A histidine on one of the target's helices lay at the center of this site, with an aspartate a turn further along and a short strand nearby. The target was an archaeal BrnT family toxin, possibly a single domain of it, and the binder was a nanobody. All structures and changes in binding came from computation, not experiment.

Target sequence: MPDWKNIKLLYGDNTLDHIARHRVSLSEVHNVFDGFFIPYRINVNGALRYFVLGESYGRVLVVILEPSGTNEMLLITAFDAPDSKKKLYRGKLKSE

Starting nanobody, numbered sequentially rather than by an antibody scheme: EVQLVESGGGLVQAGGSLRLSCVASGIIISKHRLAWYRQPPGNERDWVATIGKRLTMYADSVKGRFTVSRDNAKNTLYLQMNSLEPEDTATYYCWDEKNKIWGQGTLVTVSS

The two are predicted to dock like this:
């Protein structure tokens, strides 16, 4: 289990272009981790990834991470959460 | 008044290490997103690293060599720079994203 209190984030040039196509900035990715967020473990084609729900000033986002070292994460992508995940996040936030 | 004061710059040989400090006043650094930038002579300021509450990000040019950290008790942001190269020569600035305040800068010169 990662130490979610102290994450080193890595990314390639293509990742910045990819999240920009979703109209997501690195600042918004920071906002997700500065606030209340919910990480889920997922498996994608045999690789461990994390599906992270959080928000940037009311904009509910999904951030996809792949572990790459001790408390190091590779940023794979980030995008607006689908409606069902927005509801899940907001329900969890209320009980927080 | 919010102030950021950088220190720790100097002359260092290529391959060497240096630790920069940024002492903050007027803010609690654990509640702010802070960044390091650098300005090579005659060039624009380039982003180096950002530290938020839980997340730290680095420019590709410094990843694996530079580490940003903070000491909340001293209200101080650090930049540990290892394996320095002449291309790292620049004035280094800390930046508070919330208040949009720069420090005065500290000069790092890396010689061969």
């Amino acid at each position: 289990m990662p130490d979610w209190k102290n994450i080193k984030l890595l990314y390639g040039d293509n990742t910045l272009d990819h999240i920009a196509r979703h109209r997501v900035s690195l600042s918004e990715v920071h906002n997700v981790f500065d606030g209340f967020f919910i990480p889920y473990r997922i498996n994608v084609n045999g690789a461990l990834r994390y599906f992270v729900l959080g928000e940037s000033y009311g904009r509910v986002l999904v951030v996809i991470l792949e572990p790459s070292g001790t408390n190091e994460m590779l940023l794979i992508t980030a995008f607006d959460a689908p409606d069902s995940k927005k509801k899940l996040y907001r329900g969890k936030l209320k009980s927080e | 008044e919010v102030q950021l004061v950088e220190s720790g710059g100097g002359l260092v040989q290529a391959g060497g290490s240096l630790r920069l400090s940024c002492v903050a006043s007027g803010i609690i650094i654990s509640k702010h997103r802070l960044a390091w930038y650098r300005q090579p002579p005659g060039n624009e300021r380039d982003w180096v690293a950002t530290i938020g509450k839980r997340l730290t990000m680095y420019a590709d040019s410094v990843k694996g060599r530079f580490t940003v950290s903070r000491d909340n008790a001293k209200n101080t942001l650090y930049l540990q720079m290892n394996s320095l190269e002449p291309e790292d020569t620049a004035t280094y600035y800390c930046w508070d994203e919330k208040n949009k305040i720069w420090g005065q800068g500290t000069l790092v010169t890396v010689s061969s």

The starting design, the first running best, met the target mainly through CDR2, with help from R33 in CDR1.

## Candidate 1

T50→I/G52→A/M57→F changed CDR2, where T50 rested on the target's H30, G52 grazed its H30 and D34, and M57 lay against its L9, L26, V29 and H30. With these mutations, predicted binding came out weaker than for the running best. No reliable pose emerged. The added bulk may have crowded the helix, but no single mutation could be blamed.

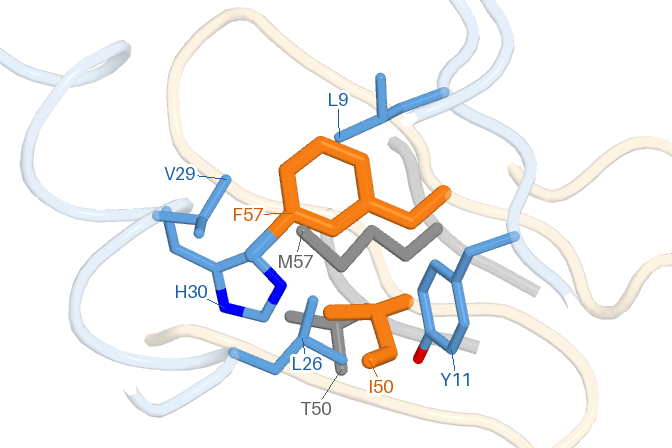
M57→F and T50→I near target L9, Y11, L26, V29 and H30, with old side chains gray, new ones orange and target residues blue. Each close-up shows one of several predicted models, with close polar atoms joined by dashes; the text counts only contacts that most of the models share.

## Candidate 2

In T50→V/K53→P/Y58→E, all in CDR2, T50 had touched the target's H30, K53 had made side-by-side contact and a backbone hydrogen bond with its D34, and Y58 had leaned on its K8. The predicted outcome relative to the running best was a loss, and the pose was uncertain. Proline lacks a backbone NH and may have disrupted the D34 bond, though it was not tested alone.

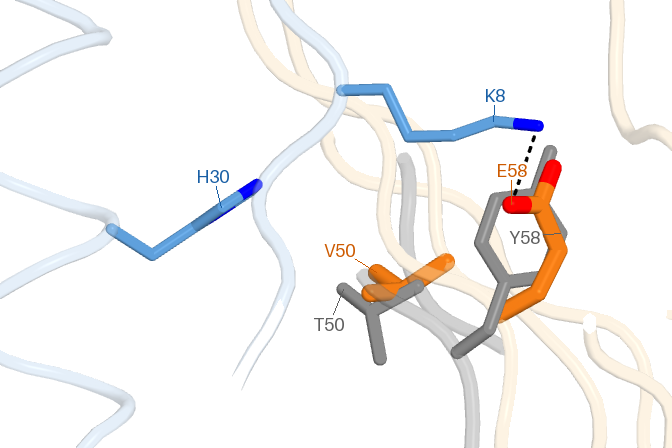
Y58→E and T50→V with target K8 and H30.

## Candidate 3

R33→E replaced the arginine that formed a salt bridge with the target's D34, hydrogen-bonded to its S27 and N31, and lay over its H30. Compared with the running best, its computed binding was judged worse. It had no dependable pose, plausibly because the salt bridge gave way to two acids repelling each other.

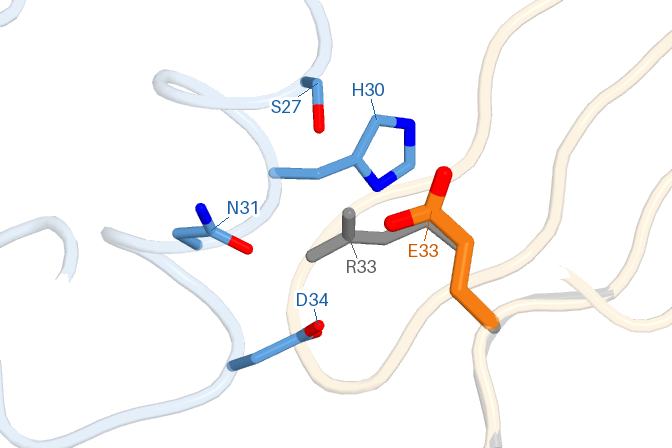
R33→E laid onto the earlier design's pose, with target S27, H30, N31 and D34.

## Candidate 4

T50→H put a ring where the small threonine met the target's H30. The variant showed reduced predicted binding and could not be placed reliably. Histidine may have fitted poorly so close to the helix.

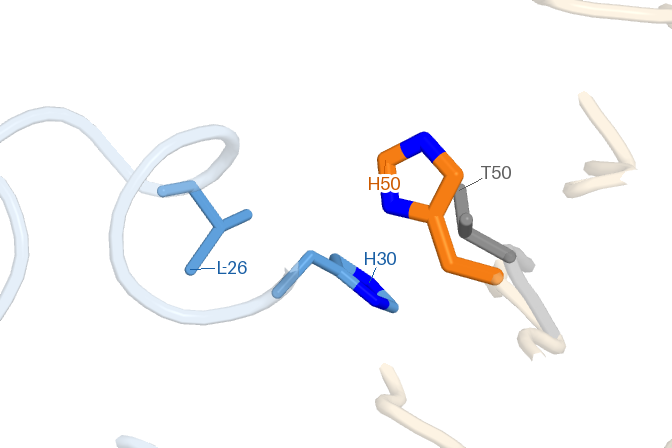
T50→H with target L26 and H30.

## Candidate 5

L55→V/T56→I/M57→L altered the middle of CDR2. L55 had nestled among the target's I7, L9, V29, H30 and F33, T56 had paired backbones with its I7 and L9, and M57 had covered its L9, L26, V29 and H30. Against the running best, the variant lost on predicted affinity. The pose was unresolved, hinting that shape mattered here as well as hydrophobicity.

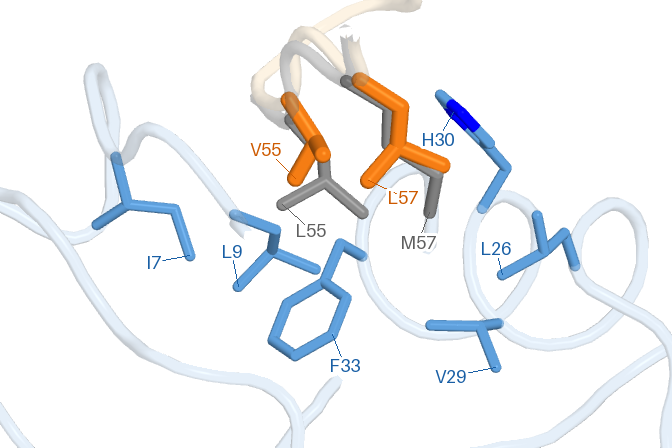
L55→V and M57→L with target I7, L9, L26, V29, H30 and F33.

## Candidate 6

K53→H exchanged the lysine that lay against the target's D34 and bonded to it through the backbone. With histidine there, modelled binding came out weaker than for the running best, with no trustworthy pose. Losing a positive charge beside the aspartate was one possible cause.

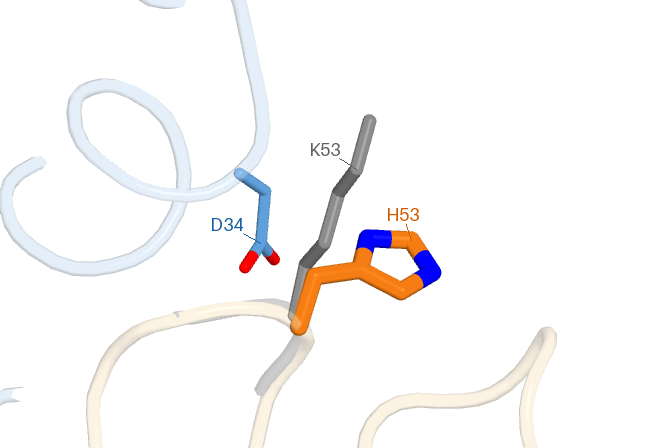
K53→H with target D34.

## Candidate 7

Y58→D replaced the tyrosine leaning on the target's K8. The predicted outcome was a large gain, and this became the running best. D58 formed a salt bridge with K8 and a backbone hydrogen bond to the target's Y11, which the binder's M57 now touched too. Charge pairing probably suited the lysine better than a ring did. Glutamate here had been part of a losing set in candidate 2, so either its length or its companion mutations may have masked the benefit.

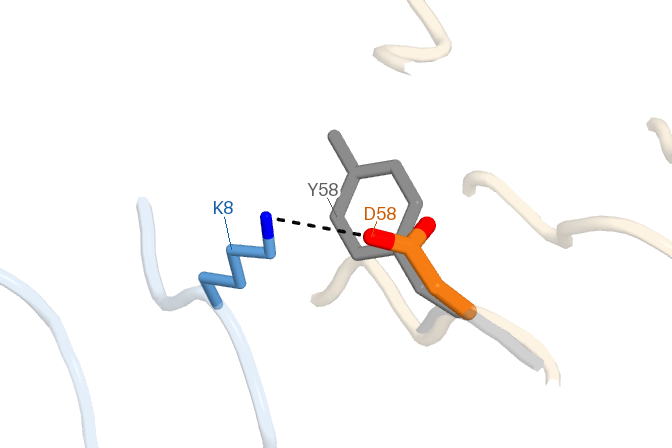
Y58→D with target K8.

## Candidate 8

R33→L/G52→M/D58→S changed the binder's salt-bridge partners for the target's D34 and K8, along with the glycine skimming its H30 and D34. Computed binding was judged far worse than the running best's. No clear pose was found, which fitted the removal of both charge pairs, although methionine may also have crowded the helix.

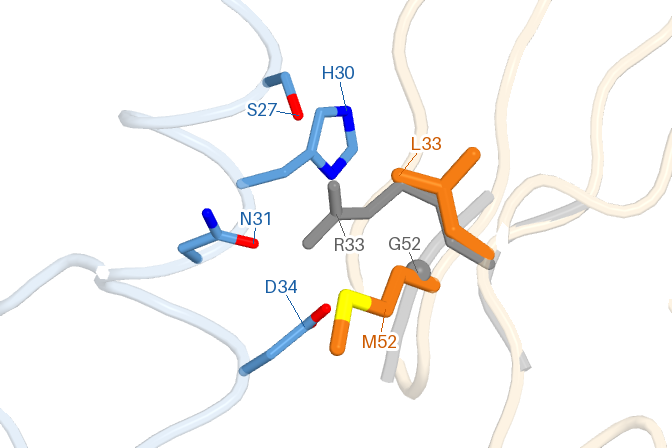
R33→L and G52→M laid onto the earlier design's pose, with target S27, H30, N31 and D34.

## Candidate 9

R33→K/R54→V/L55→M spanned both loops. R33 had engaged the target's S27, H30, N31 and D34. R54 had touched the target's K5 and F37 and bonded to the backbone of its I7, F33 and G35, while L55 had contacted its I7, L9, H30 and F33. The variant showed improved predicted binding and became the running best.

V54 settled against the target's W4, I7, F33 and F37 and paired backbones with its N6 and I7. K33 kept the salt bridge but lost the bond to target S27. M55 stayed in the hydrophobic patch and made a backbone hydrogen bond to target H30, while M57 left target Y11. Valine's fit among nonpolar side chains was a plausible source of the gain, but it was not isolated.

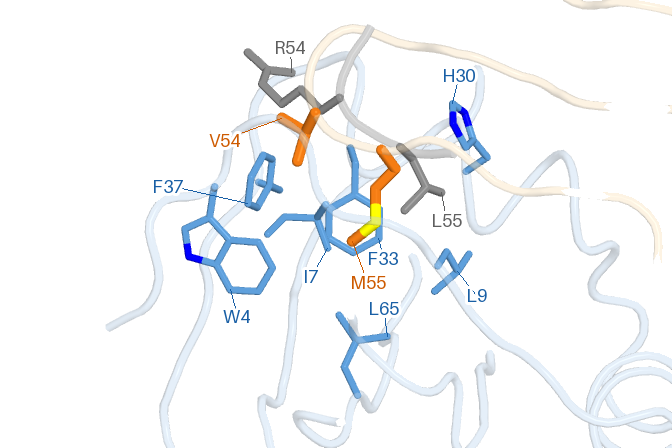
R54→V and L55→M with target W4, I7, L9, H30, F33, F37 and L65.

## Candidate 10

K33→R/M55→L/M57→T restored two original residues and changed a third. K33 had engaged the target's H30, N31 and D34, M55 its I7, L9, H30 and F33, and M57 its L9, L26 and H30. The variant won on predicted affinity by a wide margin and became the running best, carrying V54 and D58 forward.

R33 regained the target's S27 and bonded to the backbone of its H30, and L55 reached its V29. T57 kept methionine's contacts and added a hydrogen bond to H30. All three may have helped by gripping the helix more closely.

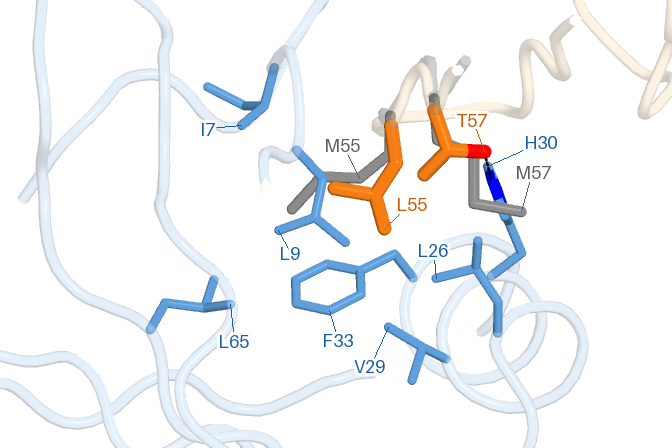
M55→L and M57→T with target I7, L9, L26, V29, H30, F33 and L65.

## Candidate 11

T50→Y enlarged the residue resting on the target's H30. With tyrosine, predicted binding came out weaker than for the running best. Y50 still touched H30, and the binder's T57 and D60 picked up target Y11, but R33 lost its bond to the H30 backbone and L55 lost target V29. The ring seemed to nudge the binder off its seat on the helix.

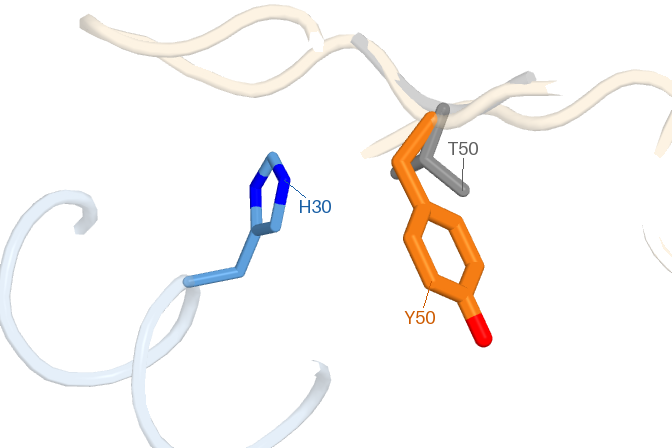
T50→Y with target H30.

## Candidate 12

In V54→I/L55→F/E97→L, V54 had lain against the target's W4, I7, F33 and F37, L55 against its I7, L9, V29, H30 and F33, and E97 in CDR3 had only brushed its S27. The predicted outcome was a large loss, without a credible pose. Enlarging two neighbors together may have overfilled the hydrophobic patch.

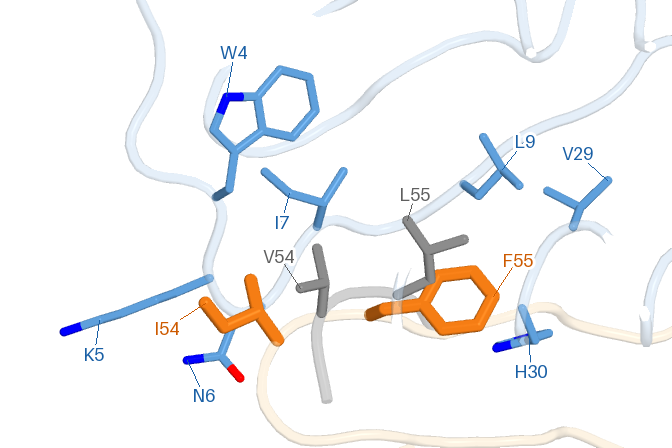
L55→F and V54→I laid onto the earlier design's pose, with target W4, K5, N6, I7, L9, V29 and H30.

## Candidate 13

G52→T/L55→E/D58→R changed the glycine near the target's H30 and D34, the leucine in its hydrophobic patch, and the aspartate paired with its K8. Modelled binding was judged far worse than the running best's, and the pose was unreliable. An acid among nonpolar residues and an arginine facing a lysine were both likely liabilities.

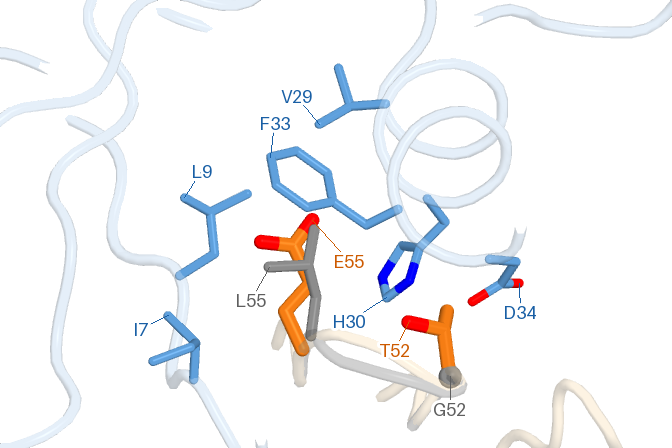
L55→E and G52→T laid onto the earlier design's pose, with target I7, L9, V29, H30, F33 and D34.

## Candidate 14

G52→P/L55→H/T57→E altered three residues bordering the target's H30: G52 lightly, L55 from the hydrophobic patch, and T57 through a hydrogen bond. The variant showed greatly reduced predicted binding and no well-defined pose. Proline may have distorted the loop, and both polar replacements probably suited the target's L9 poorly.

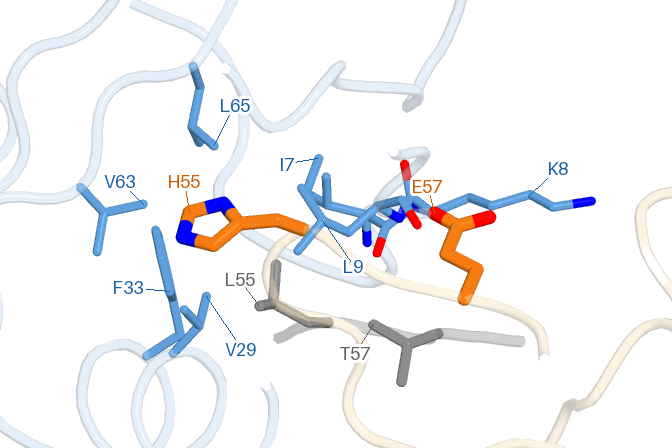
L55→H and T57→E laid onto the earlier design's pose, with target I7, K8, L9, V29, F33, V63 and L65.

## Candidate 15

R33→K/L55→F/E97→L changed the arginine bridging to the target's D34, the leucine between its strand and helix, and the glutamate near its S27. Against the running best, the variant lost heavily on predicted affinity.

F55 reached the target's L65 and M73 but gave up its V29 and H30, and V54 lost target I7. K33 lacked the salt bridge, and L97 remained peripheral. Since lysine had kept that bridge in candidate 9, the bulky phenylalanine may have shifted the interface.

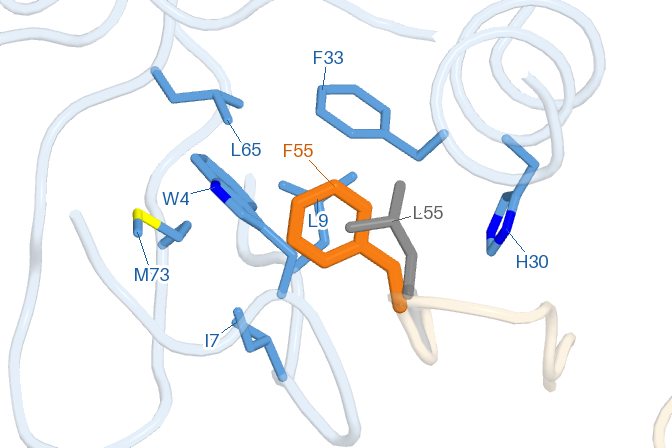
L55→F with target W4, I7, L9, H30, F33, L65 and M73.

## Candidate 16

Before R33→N/K53→H/L55→V, R33 engaged the target's S27, H30, N31 and D34, K53 lay against its D34, and L55 filled its hydrophobic patch. With these mutations, predicted binding came out far weaker than for the running best.

N33 made only a hydrogen bond to D34, V55 fell short of target V29, and E97 gained a bond to target S27. The two shorter side chains probably held the helix less well. H53 kept lysine's contacts, so these did not explain its loss in candidate 6.

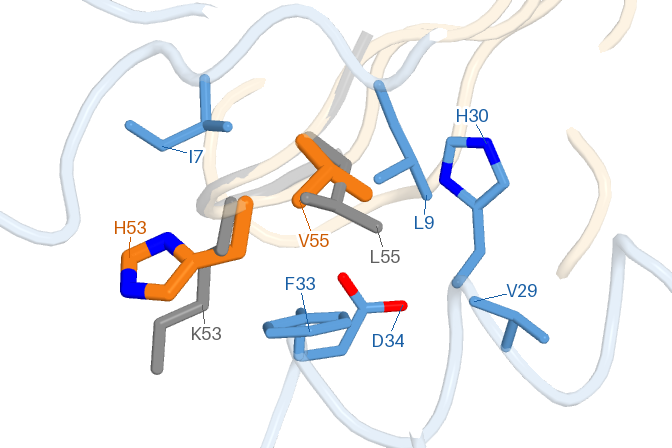
L55→V and K53→H with target I7, L9, V29, H30, F33 and D34.

## Candidate 17

K53→Y/L55→Y/T56→E replaced the residues meeting the target's D34, its hydrophobic patch, and the backbone of its I7 and L9, respectively. The computed outcome was a large loss, and the pose was indeterminate. Two tyrosines may have been too bulky, though the glutamate could also have contributed.

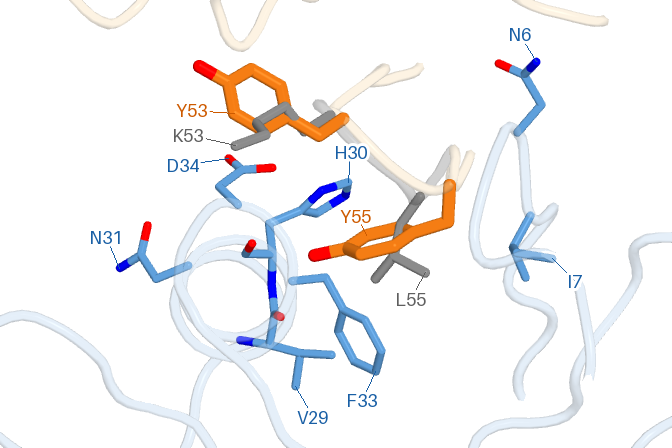
L55→Y and K53→Y laid onto the earlier design's pose, with target N6, I7, V29, H30, N31, F33 and D34.

## Candidate 18

In G52→A/K53→N/E97→Y, G52 had grazed the target's H30 and D34, K53 had rested on its D34, and E97 had sat at the fringe of its S27. Predicted binding was judged far worse than the running best's. With no convincing pose, there were no contacts to show which mutation mattered.

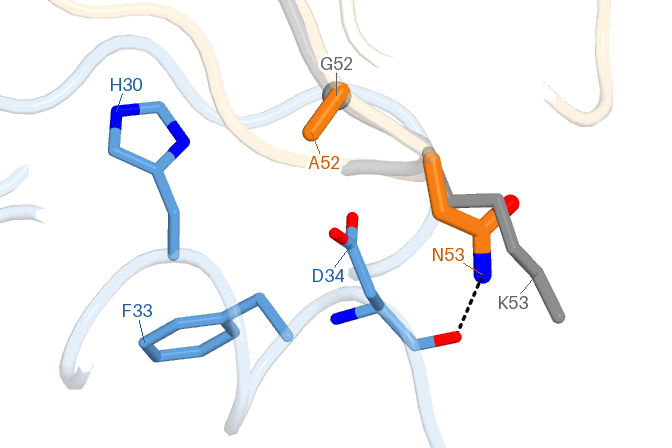
K53→N and G52→A with target H30, F33 and D34.

## The resulting design

Candidate 10 was the best overall. It differed from the start by R54→V/M57→T/Y58→D, had a confidently modelled interface, and was predicted to bind far better.

Final sequence: EVQLVESGGGLVQAGGSLRLSCVASGIIISKHRLAWYRQPPGNERDWVATIGKVLTTDADSVKGRFTVSRDNAKNTLYLQMNSLEPEDTATYYCWDEKNKIWGQGTLVTVSS

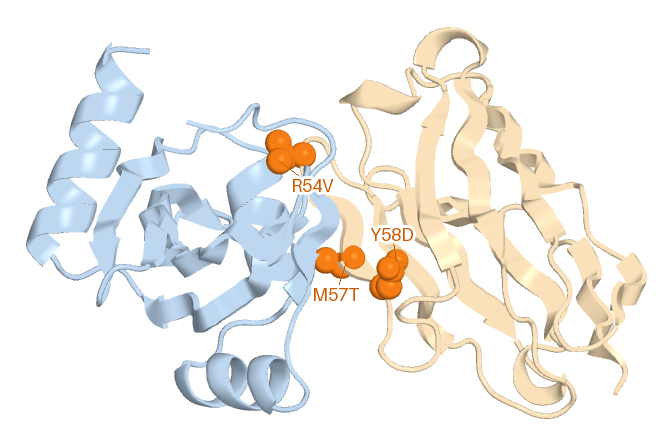
The whole final complex, with the target pale blue, the binder pale orange, and side chains that differ from the start as orange spheres.

The predictions favored a CDR2 that paired backbones with the target's N6, I7 and L9 through binder positions 54 and 56. Beside that pairing, the best design used modest nonpolar side chains: valine at 54 against the target's W4, I7, F33 and F37, and leucine at 55 between strand and helix. Small threonines at 50 and 57 met the target's H30, the latter with a hydrogen bond. Complementary charges flanked this core, with the binder's R33 facing target D34, K53 also beside it, and D58 facing target K8. D58 was the only improvement traced to a single mutation.

The predictions disfavored an acid at binder position 33, rings at 50, and histidine at 53. Replacing G52, or putting an aromatic, charged or shorter residue at 55, also accompanied a predicted loss every time, though always alongside other mutations.